A tryptophan in a surface loop of Ubiquitin-like protein 5 is the landmark of this binding site, a broad aromatic ring among largely polar and charged neighbours. That protein is our target, and our binder is a nanobody.

Target sequence: MRTSNAEAAFTLWPLFQNLNTRGACCCDLPQVTMLEITCNDRLGKKVRVKCNPSDTIGDLKKLIAAQTGTKWDKIVLKKWYTIFKDHVTLEDYEIHDGQNLELYYQ

Starting nanobody: EVQLVESGGGLVQTGDSLRLSCAASGSYDSRYIMAWFRQAPGKQRELVARVTGRGRTNYADFAKVRFTISRDTAKQTVYLQMSSLRPEDTAVYYCAVDGNYYDYWGQGTQVTVSS

Structure prediction before any mutation:
Amino acid sequence: MRTSNAEAAFTLWPLFQNLNTRGACCCDLPQVTMLEITCNDRLGKKVRVKCNPSDTIGDLKKLIAAQTGTKWDKIVLKKWYTIFKDHVTLEDYEIHDGQNLELYYQ
Amino acid sequence: EVQLVESGGGLVQTGDSLRLSCAASGSYDSRYIMAWFRQAPGKQRELVARVTGRGRTNYADFAKVRFTISRDTAKQTVYLQMSSLRPEDTAVYYCAVDGNYYDYWGQGTQVTVSS
């Protein structure tokens, strides 16, 4: 049986009482569940992007474009028969942390 | 790392049905996407079907009518129900998982459809 009480491990209320917070800035920690997505092009180049589940595919393309020096609207993202549409959020597509996407240019 | 074990392959006749199973173990997460691929002799590996953690499915055109992918999250198992099998369905069928940073693959199970 795998039990995980660590799903609430990002609750930060107890940290406000820690007087030694030098290694962690508890008062300004954003409550974010970030994803790290790996996008692989046809040449084997990898682009890794941190983003939020609430971001759209269009938002993700803009982050990729910034890293690759390409135009975001020329980017096509796919995975296993799914072509991702710009206006849909990452969480609506069930894109999980660490997922690998296929990156194409049109 | 995720380990995948396929079963259910074999030799069948045209028109038969067959159910493939793939059990996942190791560092599996129910949110990972699972899929079936196949590779016929002399051809490239191709997607048959995929299923998300919430159960959303997508199929290749050749599979839309005759094949059904399903998933039992409690058993960490994905299935491929194949109906009305034809000789062109002869292939090695591979289970795959889109996991954390890596795609994981099973060793494959042979399906042979005789006329």
């Amino acid at each position: 049986m795998r039990t995980s009480n660590a799903e609430a491990a990002f609750t930060l209320w107890p940290l406000f009482q820690n007087l030694n917070t030098r290694g962690a800035c508890c008062c300004d920690l954003p409550q974010v569940t970030m994803l790290e997505i790996t996008c692989n092009d046809r040449l084997g180049k990898k682009v890794r992007v941190k983003c939020n589940p609430s971001d759209t595919i269009g938002d993700l393309k803009k982050l990729i474009a910034a890293q690759t020096g390409t135009k975001w609207d020329k980017i096509v993202l796919k995975k296993w028969y799914t072509i991702f549409k710009d206006h849909v959020t990452l969480e609506d597509y069930e894109i999980h942390d660490g997922q690998n996407l296929e990156l194409y240019y049109q | 790392e995720v380990q995948l074990v396929e079963s259910g392959g074999g030799l069948v006749q045209t028109g038969d049905s067959l159910r493939l199973s793939c059990a996942a173990s190791g560092s599996y997460d129910s949110r990972y996407i699972m899929a079936w691929f196949r590779q016929a002799p002399g051809k490239q590996r191709e997607l048959v079907a995929r299923v998300t953690g919430r159960g959303r499915t997508n199929y290749a055109d050749f599979a839309k009518v005759r094949f059904t992918i399903s998933r039992d999250t409690a058993k960490q198992t994905v299935y491929l129900q194949m109906s009305s099998l034809r000789p062109e369905d002869t292939a090695v069928y591979y289970c795959a998982v889109d996991g954390n940073y890596y795609d994981y693959w099973g060793q494959g199970t042979q399906v042979t459809v005789s006329s």

All structures and binding effects described here are computed predictions, not laboratory measurements. Residues are numbered sequentially along each chain, without an antibody numbering scheme.

At the start, target Trp80 lies against binder Ile33, Ala35, Phe37, Ala96 and Asp98. Of the nanobody's three binding loops, CDR1 also meets target His96, CDR2 faces Thr82, Asp92 and Glu94, and CDR3 reaches Lys79, Gly98, Gln99 and the nearby strands. Each mutant is made from the baseline, meaning the best design so far, and compared with it.

Q: Binder Ala96, in CDR3, rests against target Trp80. How would you categorise A96F: affinity-enhancing, affinity-reducing or affinity-neutral?

A: Strongly affinity-reducing, in the prediction. No reliable binding arrangement emerges, so there are no new contacts to read. Probably a phenyl ring cannot fit where a methyl group meets the tryptophan.

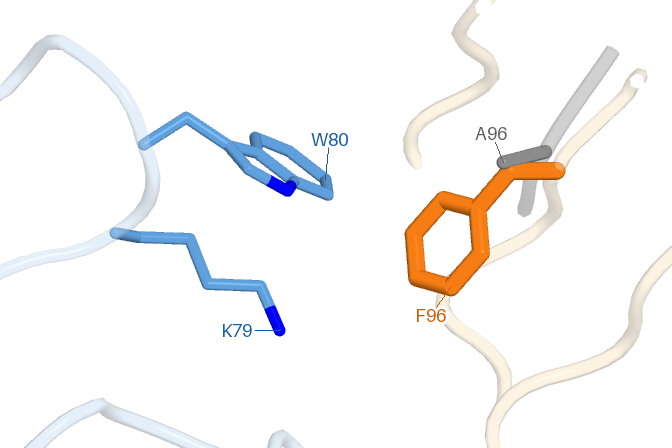
A96F beside target Lys79 and Trp80, with the old side chain gray, the new one orange and target residues blue. Only one of the repeated predictions is pictured each time, with dashes for its possible hydrogen bonds; the text goes by what most predictions agree on, which may be fewer bonds.

Q: Binder Thr52, in CDR2, touches target Glu94 and hydrogen-bonds to it. With T52I, is binding tightened or loosened?

A: Greatly loosened, by the look of the model, which cannot place the binder with confidence. Isoleucine keeps threonine's branching but lacks its hydroxyl, likely leaving the carboxylate facing a greasy surface.

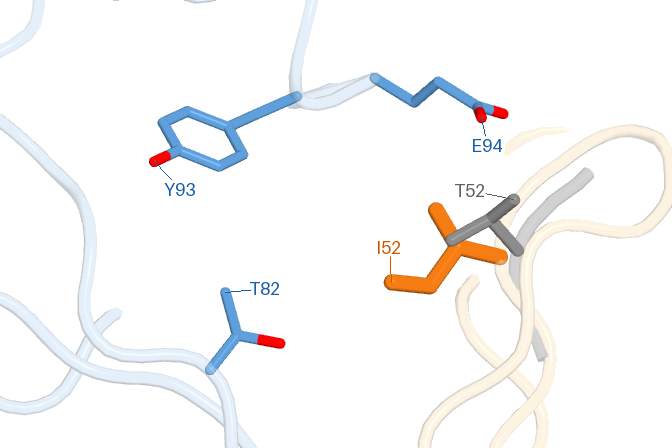
T52I laid onto the earlier design's pose, near target Thr82, Tyr93 and Glu94.

Q: Binder Ile33, in CDR1, packs against target Trp80. Can you tell me whether I33A loses or gains affinity relative to the baseline?

A: It loses predicted affinity. Alanine only grazes the ring, and the backbone of binder Asp98 loses its hydrogen bond to target His96. A methyl group seems too small to fill this space.

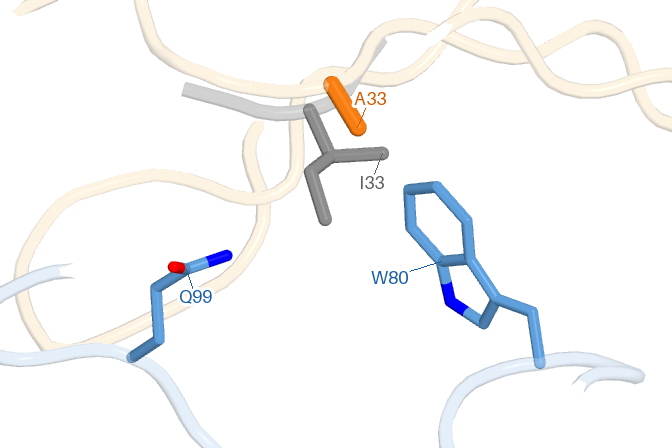
I33A with target Trp80 and Gln99.

Q: Binder Asp98, in CDR3, lies against target Lys79, Trp80 and Gln99. It forms a salt bridge with Lys79 and hydrogen-bonds to Gln99 and, through its own backbone, His96. A colleague asks whether D98E binds more poorly or more strongly. Your opinion?

A: More poorly, the prediction says. Glutamate keeps the packing and the Gln99 bond but loses the salt bridge and the His96 bond, while binder Arg54 gains a bond to the backbone of target Glu91. The charge is unchanged, so the extra methylene probably misplaces it.

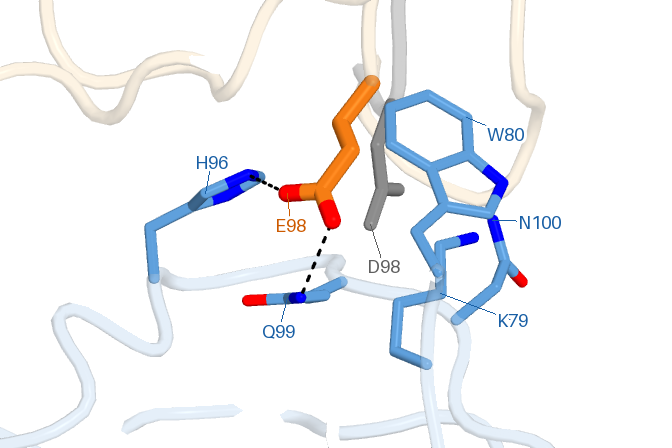
D98E among target Lys79, Trp80, His96 and Gln99.

Q: Binder Asp103, also in CDR3, makes its own salt bridge with target Lys79. Does D103Y enhance affinity, reduce it or leave it alone?

A: It sharply reduces predicted affinity, and no trustworthy complex results. Tyrosine is neutral and bulky, so lost charge pairing, crowding or both could be responsible.

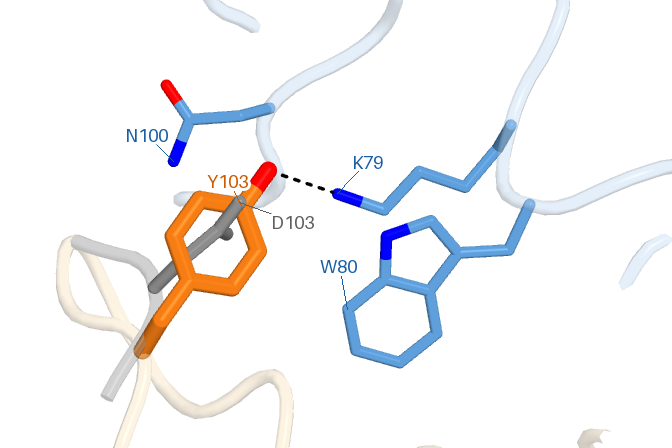
D103Y near target Lys79, Trp80 and Asn100.

Q: Binder Arg50, in CDR2, hydrogen-bonds to target Thr82. Does R50K tighten or loosen binding?

A: It tightens modelled binding, and this mutant becomes the baseline. Lysine keeps the Thr82 bond, packs against target Trp80 and hydrogen-bonds to the backbone of Lys79 and Trp80. Its compact ammonium group plausibly fits among the loop's carbonyl oxygens better than arginine's wide, flat tip.

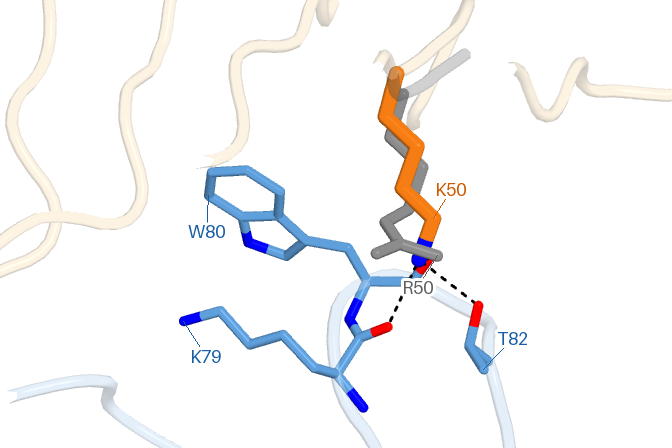
R50K with target Lys79, Trp80 and Thr82.

Q: Binder Tyr32, in CDR1, leans on target His96. Would you say Y32K gains or loses affinity?

A: It is predicted to lose a great deal, and the binder's placement becomes uncertain. A flexible, positive chain is probably a poor substitute for an aromatic face against the histidine ring.

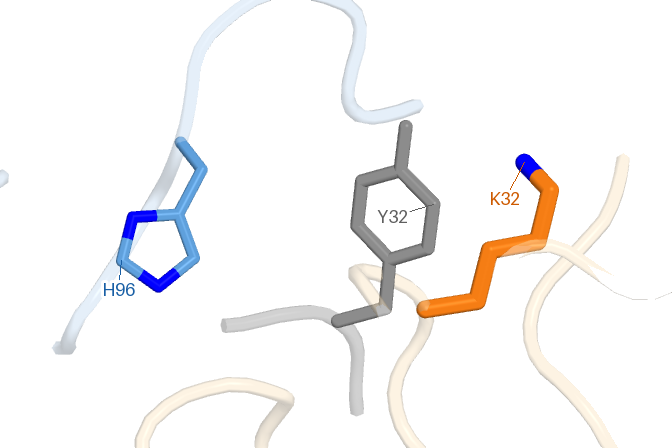
Y32K beside target His96.

Q: Return to binder Asp98, with its salt bridge to target Lys79 and bonds to His96 and Gln99. Colleagues disagree over whether D98V binds better or worse than the baseline. Which side do you take?

A: Far worse, as computed, with no dependable structure to inspect. Valine's side chain can neither pair with a charge nor hydrogen-bond, which likely leaves these polar neighbours unsatisfied.

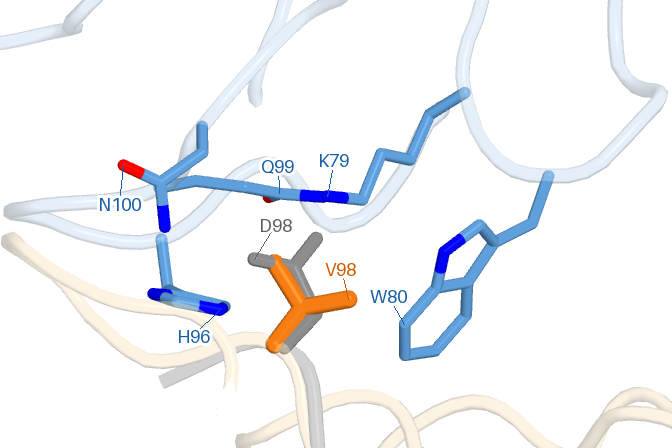
D98V laid onto the earlier design's pose, among target Lys79, Trp80, His96 and Gln99.

Q: Binder Ala35, in CDR1, contacts target Trp80. Is A35H affinity-enhancing, affinity-reducing or affinity-neutral?

A: Severely affinity-reducing, according to the model, which finds no convincing way to seat the binder. As at binder position 96, a ring probably takes up room the tryptophan needs.

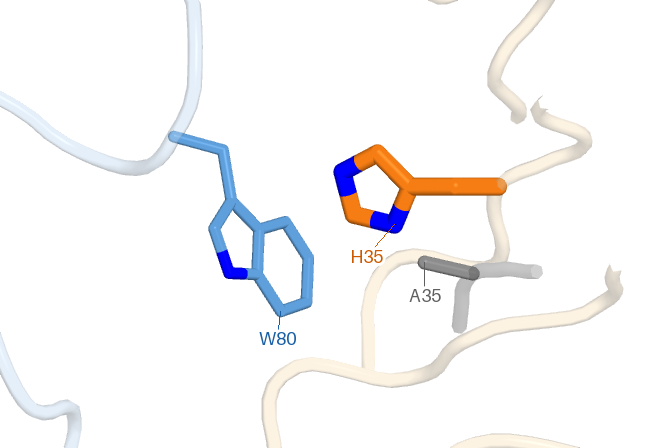
A35H next to target Trp80.

Q: Binder Arg56, in CDR2, forms a salt bridge with target Glu94 and hydrogen-bonds to the backbone of Asp92. With R56Y, is binding tightened or loosened?

A: Loosened, going by the prediction. Tyrosine makes neither interaction and merely brushes Glu94. This acidic patch appears to prefer a positive partner.

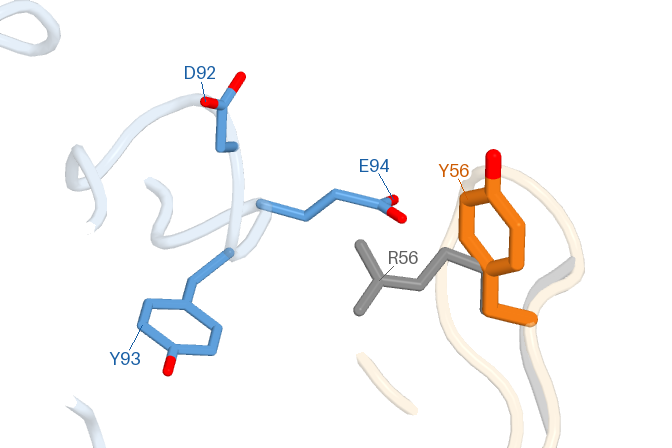
R56Y near target Asp92, Tyr93 and Glu94.

Q: Consider binder Ile33 again, against target Trp80. Could you tell me whether I33L loses or gains affinity?

A: It gains predicted affinity and joins R50K in the baseline. Leucine touches target Lys79 as well as Trp80. Binder Asp98 now packs against target Asn100, although binder Lys50 stops packing against the tryptophan. Moving the branch point outward may give the same hydrophobic volume a better fit.

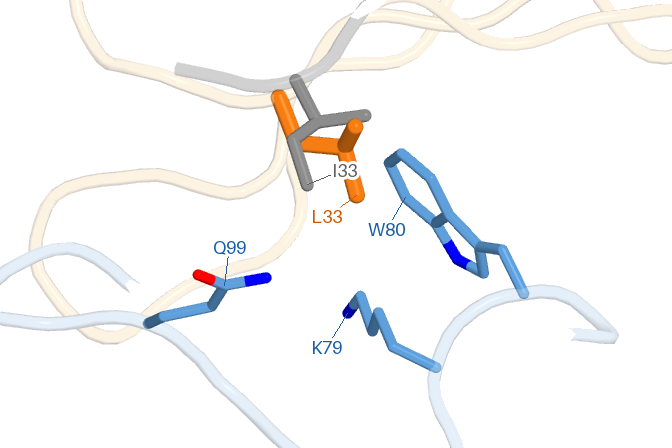
I33L with target Lys79, Trp80 and Gln99.

Q: Binder Arg31, in CDR1, scarcely reaches target His96. My colleague wonders whether R31K binds more strongly or more poorly. What do you think?

A: Neither: predicted binding is comparable, and the baseline stays. Lysine settles against His96, while the backbone of binder Tyr101 loses a hydrogen bond to target Asn100. These changes may cancel, or each may matter little.

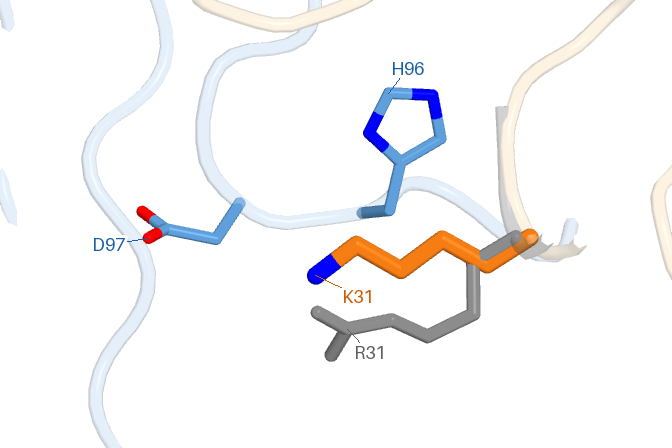
R31K beside target His96 and Asp97.

Q: In the current baseline, binder Arg56 only skims target Asp92 and Glu94. How would you classify R56W: enhancing, reducing or neutral?

A: Affinity-reducing, as modelled. Tryptophan makes only glancing contact with Glu94, though the backbone of binder Gly53 gains a bond to that residue. Arginine's charge may help even without close contact, which would fit the tyrosine result too.

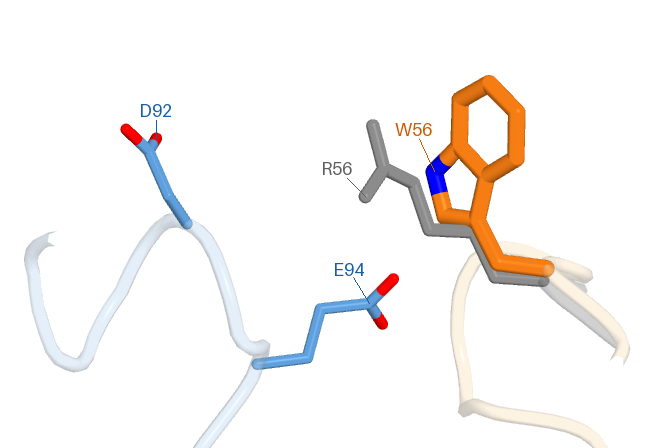
R56W near target Asp92 and Glu94.

Q: Binder Asp98 now hydrogen-bonds to target Asn100, alongside its contacts with Lys79, Trp80, His96 and Gln99. Does D98H tighten or loosen binding?

A: It loosens predicted binding greatly. Histidine keeps the packing and the bonds to target Asn100, but loses the Lys79 salt bridge and the His96 bond. Binder Tyr101 also stops packing against target Glu36 and Arg48, while binder Asp103 gains contact with Trp80. Together with the glutamate and valine mutants, this suggests a need for a precisely placed negative charge.

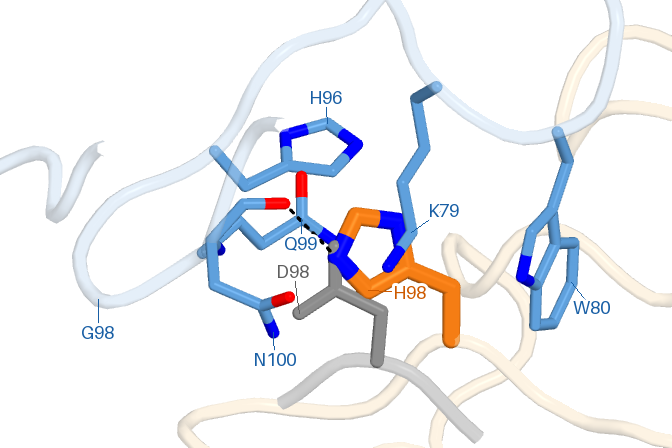
D98H among target Lys79, Trp80, His96, Gln99 and Asn100.

Q: Binder Tyr102, in CDR3, lightly touches target Asn100. Does Y102K lose or gain affinity relative to the baseline?

A: It gains computed affinity and is carried forward with R50K and I33L. The lysine only grazes target Gly98 and Asn100, so its own contacts do not explain the result. Nearby, binder Asn100 gains a backbone-to-backbone bond with target Gly98, and binder Tyr101 gains packing and a backbone bond with target Thr38. In exchange, Tyr101 loses bonds to target Glu36 and Asn100, and binder Asp98 loses one to that same asparagine. Perhaps the loop as a whole sits better.

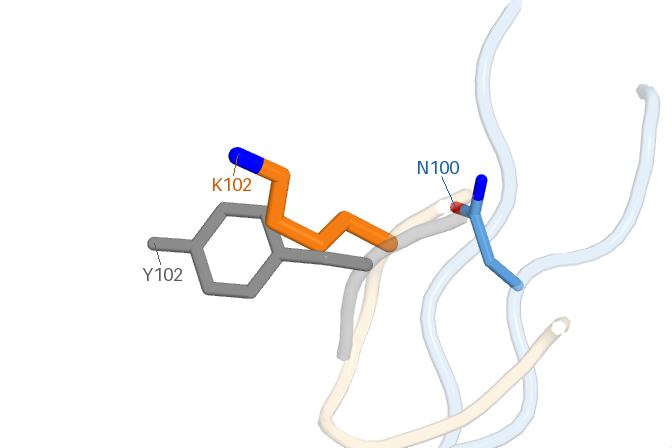
Y102K beside target Asn100.

Q: Binder Asp103 now touches target Trp80 and hydrogen-bonds to target Asn100, besides pairing with Lys79. What would you tell a colleague asking how D103W compares with the baseline?

A: It is expected to bind far more poorly, and no credible docking emerges. As with tyrosine, the mutation both removes charge and adds bulk, so either could be the cause.

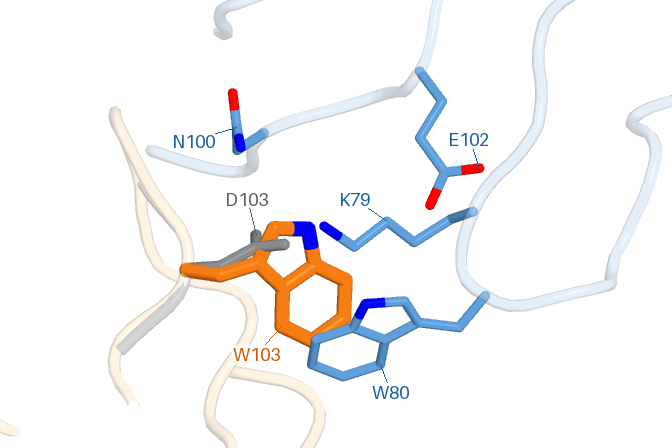
D103W laid onto the earlier design's pose, near target Lys79, Trp80 and Asn100.

Q: D103G removes that same binder side chain from beside target Lys79, Trp80 and Asn100. Is it affinity-enhancing, affinity-reducing or affinity-neutral?

A: Strongly affinity-reducing, by prediction. Glycine keeps just a faint contact with target Asn100. Binder Asp98 lets go of target Gln99, and binder Leu33 loses its backbone bond to target His96, although some contacts form elsewhere. Since glycine cannot crowd anything, the missing carboxylate is the likeliest common cause at this position.

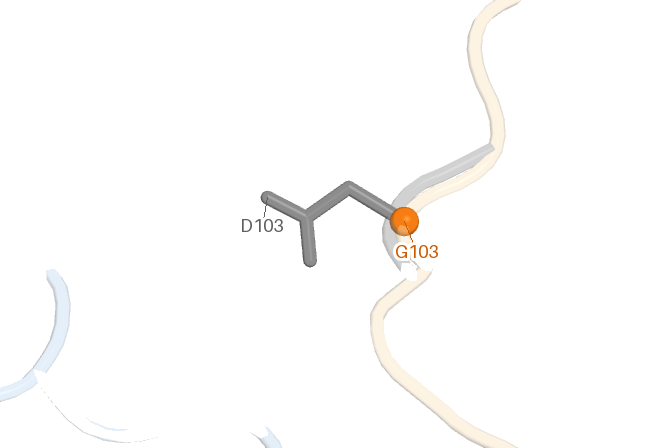
D103G, with the old binder laid onto the new pose.

Q: Binder Leu33 rests on target Trp80, and its backbone hydrogen-bonds to His96. With L33R, is binding tightened or loosened?

A: Loosened, by the look of the model. Arginine still touches Trp80 and adds hydrogen bonds to target Gln99 and the backbone of Tyr93 and Glu94. However, the His96 bond goes, as does a backbone bond from binder Tyr101 to target Lys46. Taking a charged group out of water may cost more than the new bonds repay.

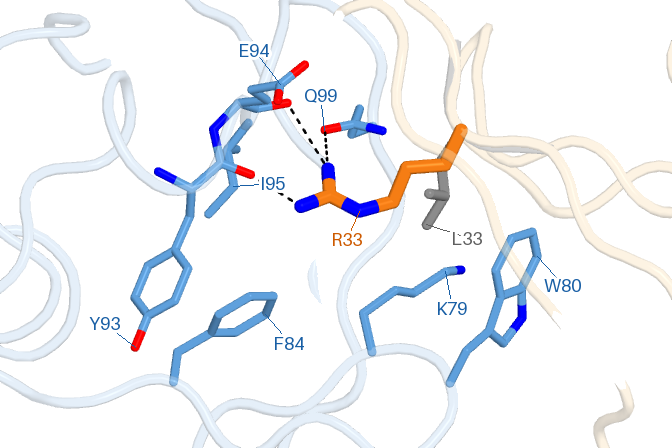
L33R among target Trp80, Tyr93, Glu94 and Gln99.

The best design overall carries I33L, R50K and Y102K. It is predicted to bind far better than the starting nanobody, with a confidently modelled interface.

Final sequence: EVQLVESGGGLVQTGDSLRLSCAASGSYDSRYLMAWFRQAPGKQRELVAKVTGRGRTNYADFAKVRFTISRDTAKQTVYLQMSSLRPEDTAVYYCAVDGNYKDYWGQGTQVTVSS

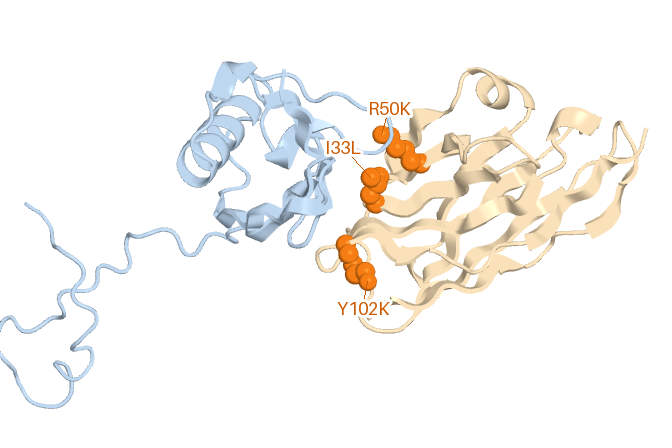
The whole final complex, with the target pale blue, the binder pale orange and side chains that differ from the start as orange spheres.

What does this target want from a binder? The predictions favor a fitted hydrophobic pocket around target Trp80, with small alanines at binder positions 35 and 96 and leucine at 33. Binder Phe37 also lines the pocket, Leu47 meets target Tyr81, and binder Tyr101 lies across the target's strands, but no mutation tests these three.

Around the pocket, they favor closely matched polar partners: aspartates at binder positions 98 and 103 for target Lys79, lysine at 50 for the target's loop backbone and Thr82, and threonine at 52 with arginine at 56 for target Glu94. Tyrosine suits binder position 32, against target His96. Lysine is preferred to tyrosine at binder position 102, probably indirectly, while 31 accepts either arginine or lysine.

The predictions argue against rings in place of the pocket's alanines, a tiny or charged residue at binder position 33, lysine at 32, loss of the hydroxyl at 52, and aromatics at 56. They also disfavor every tested replacement of the two aspartates, including a glutamate at 98 that keeps the charge.